The target is a DUF3304 domain-containing protein from the Pseudomonas syringae group.

Target sequence: MKRKILIHAIARWPKLTATFLILALWDFATPYVSVYYSDKADGELSYTWITDHRISRGGIEPGGATGDSGHIFQKKDFFMYFQWWDNAGISGCVNIDPQWPETTIFIDANGRIDLNVKGATDVKRFSLCPGGEDPDFLGLARPVE

Starting minibinder: DEDFYRRFSEELERLSASGALSEEVLERLLEELIAARRSLSPEEFDASFAVYNRFLRAFPRSR

This is the structural model for those sequences.
Amino acid sequence: MKRKILIHAIARWPKLTATFLILALWDFATPYVSVYYSDKADGELSYTWITDHRISRGGIEPGGATGDSGHIFQKKDFFMYFQWWDNAGISGCVNIDPQWPETTIFIDANGRIDLNVKGATDVKRFSLCPGGEDPDFLGLARPVE
Amino acid sequence: DEDFYRRFSEELERLSASGALSEEVLERLLEELIAARRSLSPEEFDASFAVYNRFLRAFPRSR
Repeated sequence: MKRKILIHAIARWPKLTATFLILALWDFATPYVSVYYSDKADGELSYTWITDHRISRGGIEPGGATGDSGHIFQKKDFFMYFQWWDNAGISGCVNIDPQWPETTIFIDANGRIDLNVKGATDVKRFSLCPGGEDPDFLGLARPVE
Repeated sequence: DEDFYRRFSEELERLSASGALSEEVLERLLEELIAARRSLSPEEFDASFAVYNRFLRAFPRSR
């Protein structure tokens, strides 16, 4: 094997390494949102993520979590909504403003956002969805100041 | 385009009254609303989403 072939292979290896490091830093810088569901709940929490142009659905078992990501450079018209409902018919919807590194929301066993766990729910990073003035639709009875 | 809120609200009311409102139909309507978001004023989008959420909340889902 010629020495020039080996030298070119080594030179390309540092470029591949730099590329992966840049991609890894991009992933790390991306803000994430996590929603946790109480382990004392009786059943699955069904949900819909509505993020920008993407809609995804699923369920959270008691004690489980779901999540989605914002963008490093969020456009002015970026939006993120999270809707959920439980087996008892309690439901909620929030508009989330993701912040690096992570925004967290805890939903209690009654399907309501848990405001009593200090530092657990980032109340400054979400607001009511449109139509949220109806207290039965959201886990919050009133807008949080 | 011009009156998305009216058409969207009337469609939801019509489907609900006729008994044709299903989980699949609600999913399609949400996708349609989100696809239209960039062409709507913030006020028109919020009003449309509020109507959607009222029908979603009233829809008999897993209990």

Every structure and every effect on binding described here comes from computation, not experiment.

The first variant changes the binder's isoleucine 34 to leucine, and its predicted affinity comes out behind the starting design's. On helix 2, isoleucine rests against the target's Ile50 and Phe79. Leucine keeps both and adds Ile55, while the binder's Phe45 shifts from target Tyr81 to Phe79. These contacts don't readily explain the loss. The starting design remains the current lead.

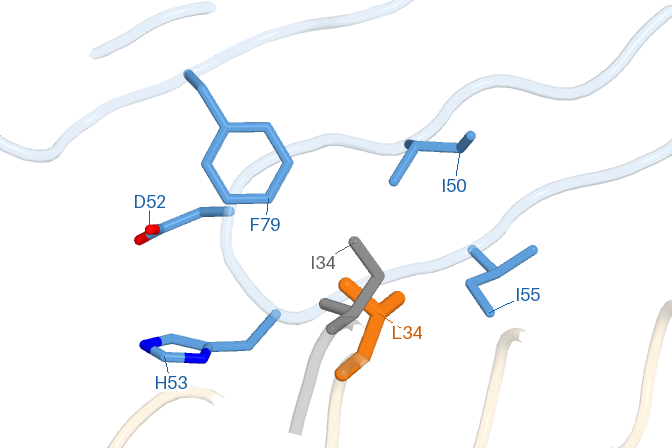
Isoleucine 34 to leucine, with the old side chain gray, the new one orange, and target residues including Ile50, Ile55 and Phe79 blue. Each close-up shows one of several predicted models, with close polar atoms joined by dashes; the text follows the consensus of the predictions, so the two can differ.

Modelled binding after mutating proline 60 to valine is better than the current lead's. The proline, on helix 3, has no steady partner, whereas valine nestles against the target's Trp85 and Gly89. The added nonpolar contact probably helps, as may removing a proline from a helix. This variant becomes the lead.

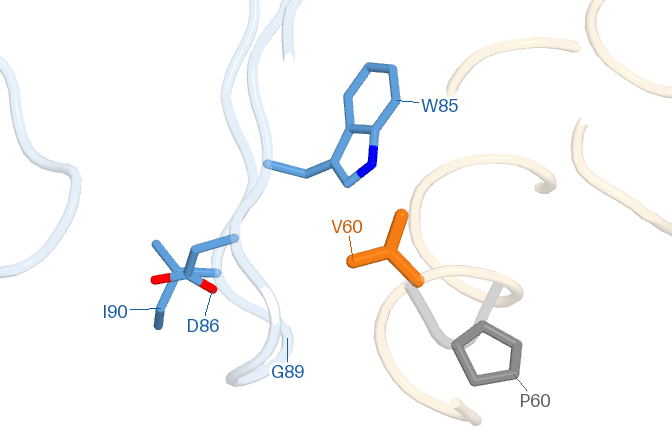
Proline 60 to valine near target Trp85 and Gly89, with the old binder overlaid on the new pose.

With phenylalanine 49 to valine, asparagine 53 to tyrosine and arginine 54 to leucine, predicted affinity goes down sharply. In the lead, Phe49 lies against the target's Ile50, Tyr81 and Pro130, Asn53 hydrogen-bonds to target Gln83 and the Pro130 backbone, and Arg54 has no lasting contact. The variant can't be placed reliably, so lost packing and crowding at position 53 are only possible causes.

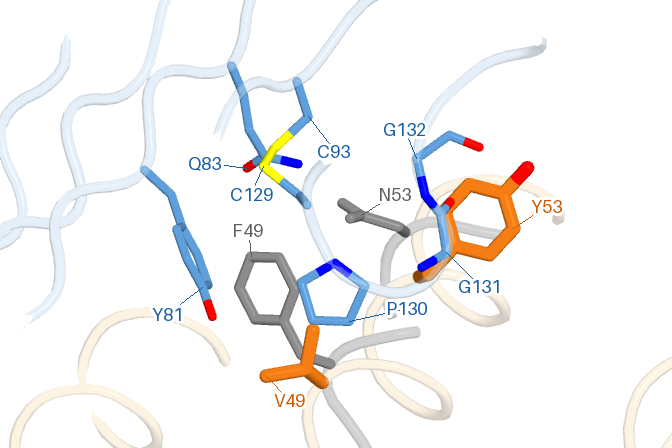
Asparagine 53 to tyrosine and phenylalanine 49 to valine, overlaid on the earlier pose near target Tyr81, Gln83 and Pro130.

As a result of isoleucine 34 to valine, tyrosine 52 to arginine and arginine 61 to serine, computed affinity decreases greatly. The lead's Ile34 meets target Ile50, His53 and Ile55, its Tyr52 grazes target Gln83, and its Arg61 pairs with target Glu133. No trustworthy pose emerges, and any of the three mutations could be responsible.

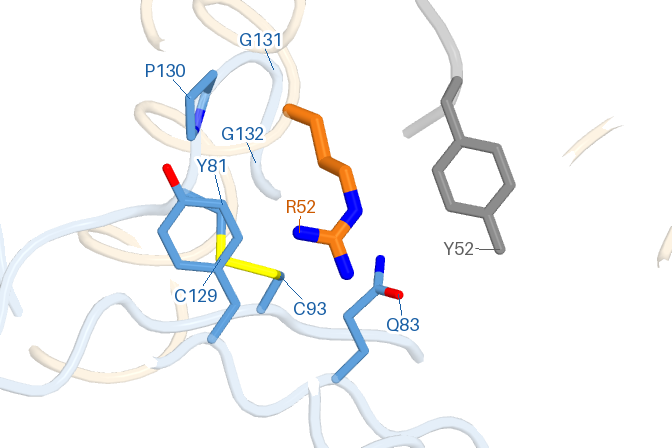
Tyrosine 52 to arginine, overlaid on the earlier pose near target Tyr81 and Gln83.

The predicted affinity of the aspartate 46 to phenylalanine variant comes out far behind the current lead's. Asp46, on helix 3, sits against the target's Pro130. A bulky ring may not fit beside that loop, though the variant's placement is too uncertain to tell.

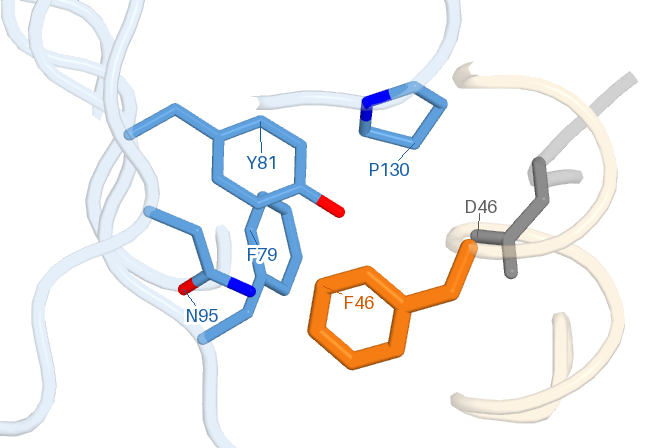
Aspartate 46 to phenylalanine, overlaid on the earlier pose near target Phe79, Tyr81 and Pro130.

After glutamate 31 to phenylalanine, arginine 37 to tyrosine and arginine 63 to aspartate, modelled binding is much worse. In the lead, Glu31 forms a salt bridge with target Arg57, Arg37 bridges to target Asp52 and Asp77, and Arg63 only skims the surface. Losing those charge pairs is a plausible cause, but there is no dependable pose to check.

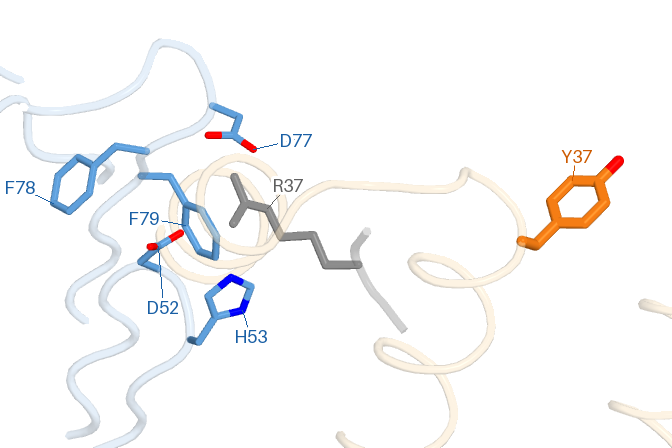
Arginine 37 to tyrosine, overlaid on the earlier pose near target Asp52, Asp77 and Phe79.

With arginine 38 to aspartate, asparagine 53 to glutamine and arginine 57 to aspartate, predicted affinity goes up. Position 38, previously unengaged, gains a hydrogen bond to the target's His53. Gln53 keeps the bond to target Gln83 and trades the one to Pro130 for contact with Gly131. The binder's position 57 gives up target Gly131 and Glu133 to hydrogen-bond with Ser91. The polar groups may be better matched, though no single mutation can take the credit. All three carry forward.

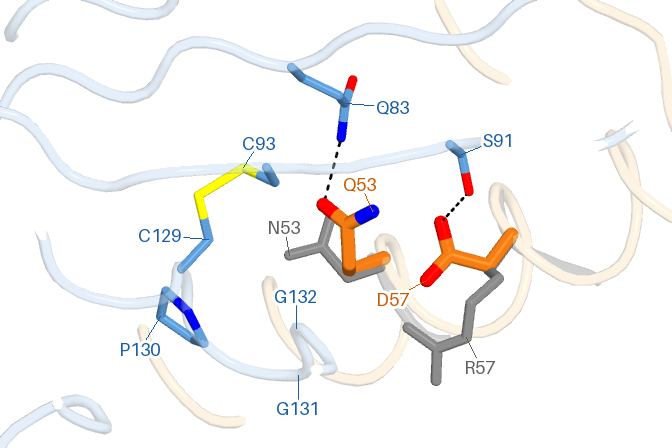
Asparagine 53 to glutamine and arginine 57 to aspartate, with target Gln83, Ser91 and Gly131.

As a result of leucine 30 to methionine, phenylalanine 45 to proline and phenylalanine 49 to leucine, computed affinity decreases steeply. The lead's Leu30 covers target Ile50 and Ile55, its Phe45 meets target Phe79, and its Phe49 lies across target Ile50, Tyr81, Cys93 and Pro130. The variant has no reliable pose, but losing two rings and putting proline into helix 3 could both hurt.

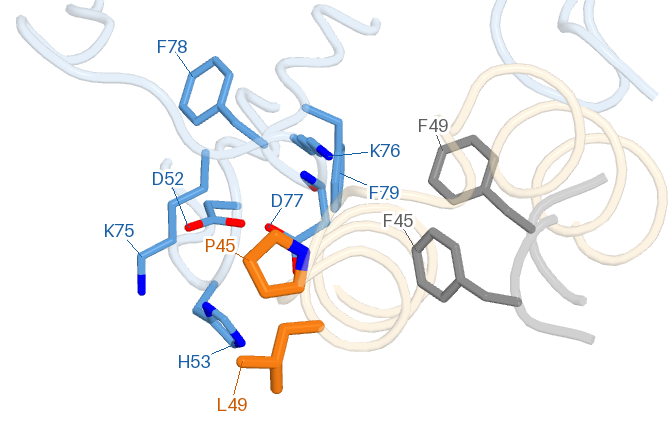
Phenylalanine 49 to leucine and phenylalanine 45 to proline, overlaid on the earlier pose near target Phe78 and Phe79.

The predicted affinity of the glutamate 10 to alanine variant comes out even with the current lead's. This helix 1 position makes no steady contact with the target in either form, and the lead stays as it is.

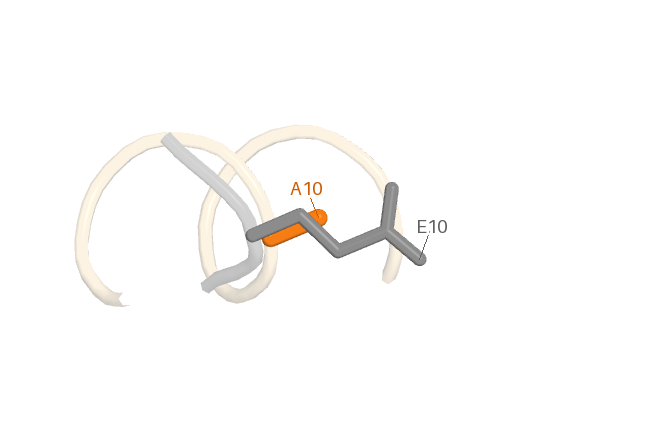
Glutamate 10 to alanine, with no target residue close enough to draw.

Modelled binding after glutamate 31 to threonine is on par with the current lead's. Glutamate lies against the target's Ile55 and forms a salt bridge with its Arg57, while threonine only brushes them. That bridge appears dispensable, although the lead keeps glutamate.

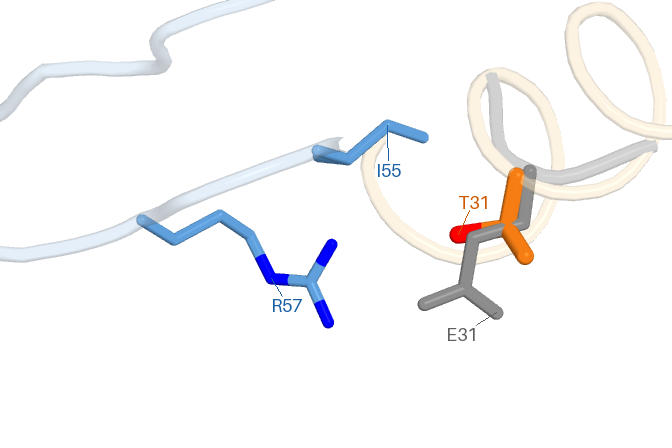
Glutamate 31 to threonine beside target Ile55 and Arg57.

With leucine 30 to phenylalanine, arginine 37 to asparagine and arginine 63 to tyrosine, predicted affinity falls a long way. The mutations enlarge the side chain facing target Ile50 and Ile55, remove the charge that pairs with target Asp52 and Asp77, and replace a residue bonded to the target's Asp86 backbone. Without a clear pose, the cause stays open.

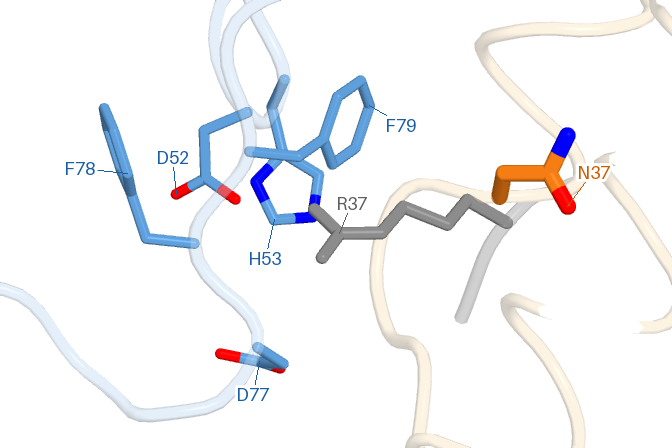
Arginine 37 to asparagine, overlaid on the earlier pose near target Asp52 and Asp77.

As a result of tyrosine 52 to alanine, glutamine 53 to valine and aspartate 57 to histidine, computed affinity decreases greatly. The lead's Tyr52 and Gln53 both hydrogen-bond to target Gln83, and its Asp57 to target Ser91. Alanine and valine side chains can't make such bonds, which may be why no convincing pose appears.

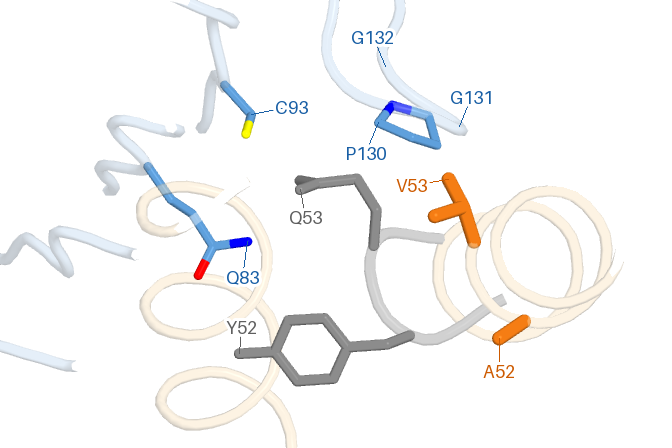
Glutamine 53 to valine and tyrosine 52 to alanine, overlaid on the earlier pose near target Gln83 and Gly131.

The variant with aspartate 1 to serine, aspartate 3 to glutamate and leucine 56 to phenylalanine comes out ahead in predicted affinity. Positions 1 and 3 make no steady contact before or after. On helix 3, Phe56 meets the target's Gln83 and Trp85, as leucine does, and the binder's Val60 now also reaches target Ser91. A broader ring may suit the tryptophan, but that mutation isn't tested alone. This variant becomes the lead.

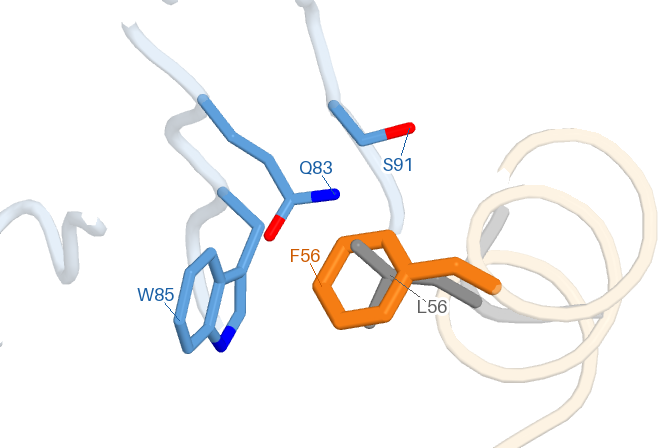
Leucine 56 to phenylalanine beside target Gln83, Trp85 and Ser91.

Modelled binding after phenylalanine 56 to glutamate is far worse than the current lead's. Glutamate still touches target Trp85, hydrogen-bonds to Gln83 and pairs with Arg57, but the binder's Glu27 and Glu31 each lose a bond to that arginine. The new bonds probably can't repay losing the ring and partly burying a charge.

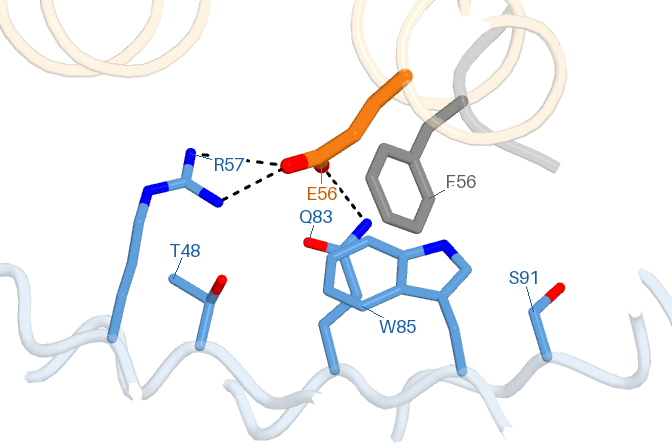
Phenylalanine 56 to glutamate beside target Arg57, Gln83 and Trp85.

With aspartate 38 to glutamate, predicted affinity holds steady. In the current lead, Asp38 only grazes the target's His53, while the longer glutamate leans on it and forms a hydrogen bond. The extra contact brings no evident benefit, so aspartate stays.

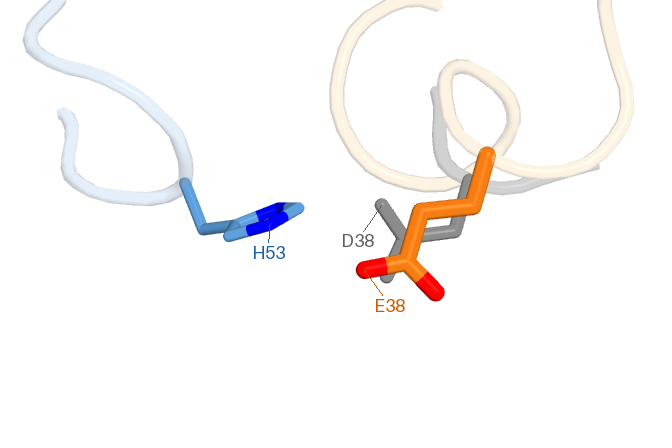
Aspartate 38 to glutamate beside target His53.

As a result of isoleucine 34 to lysine, arginine 37 to valine and glutamine 53 to isoleucine, computed affinity decreases sharply. No pose can be trusted, but the chemistry suggests reasons: a charge replaces the nonpolar partner of target Ile50 and Ile55, and the new side chains at 37 and 53 can't bond with target Asp52, Asp77 or Gln83.

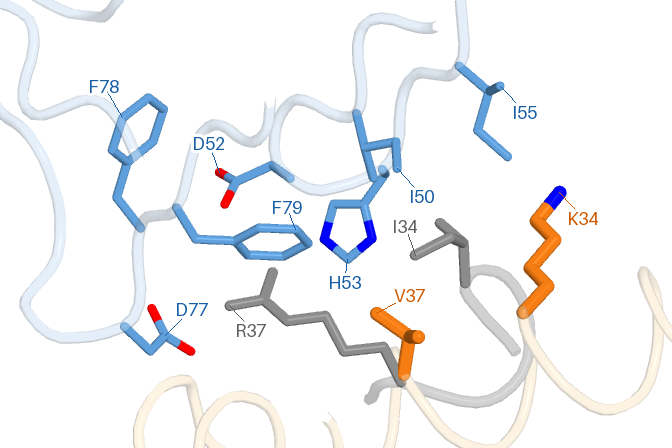
Arginine 37 to valine and isoleucine 34 to lysine, overlaid on the earlier pose near target Ile50, Asp52 and Asp77.

The variant with leucine 30 to isoleucine, arginine 54 to glutamate and phenylalanine 56 to threonine comes out behind in predicted affinity. Position 30 still meets target Ile50 and Ile55, and position 54 still skims target Gly131. Thr56 loses the target's Trp85 and scarcely reaches Gln83, making it the likeliest cause, though an unproven one.

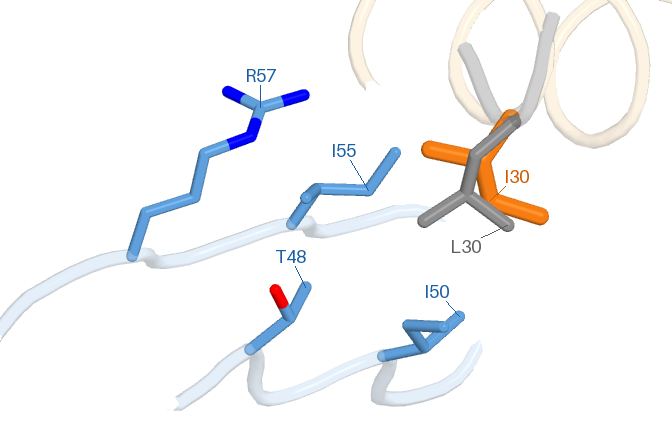
Leucine 30 to isoleucine beside target Ile50 and Ile55.

The best design overall is predicted to bind far better than the start, and its modelled interface is confident. It combines Val60 with Asp38, Gln53 and Asp57, plus Ser1, Glu3 and Phe56.

Final sequence: SEEFYRRFSEELERLSASGALSEEVLERLLEELIAARDSLSPEEFDASFAVYQRFFDAFVRSR

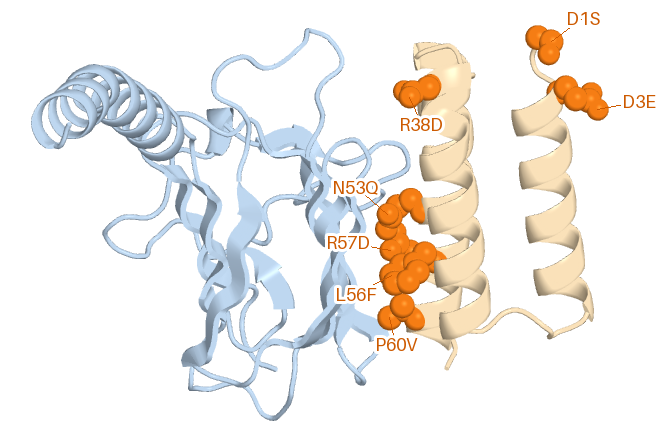
The final complex, with the target pale blue, the binder pale orange, and side chains that differ from the start as orange spheres.

The predictions favor a binder with two helices presenting a nonpolar face edged by polar partners. On helix 2, Leu30 and Ile34 cover the target's Ile50 and Ile55, while Arg37 supplies a positive charge for its Asp52 and Asp77. On helix 3, Phe45 and Phe49 meet the patch around target Phe79, Tyr81 and Pro130, and an aromatic ring at 56 and valine at 60 flank target Trp85. The binder's Gln53 and Asp57 provide hydrogen bonds to target Gln83 and Ser91. Several of these preferences rest on grouped mutations, while positions 10, 31 and 38 each tolerate a change made alone. The predictions argue against leucine at 34, a bulky ring at 46, a negative charge at 56 and proline at 60.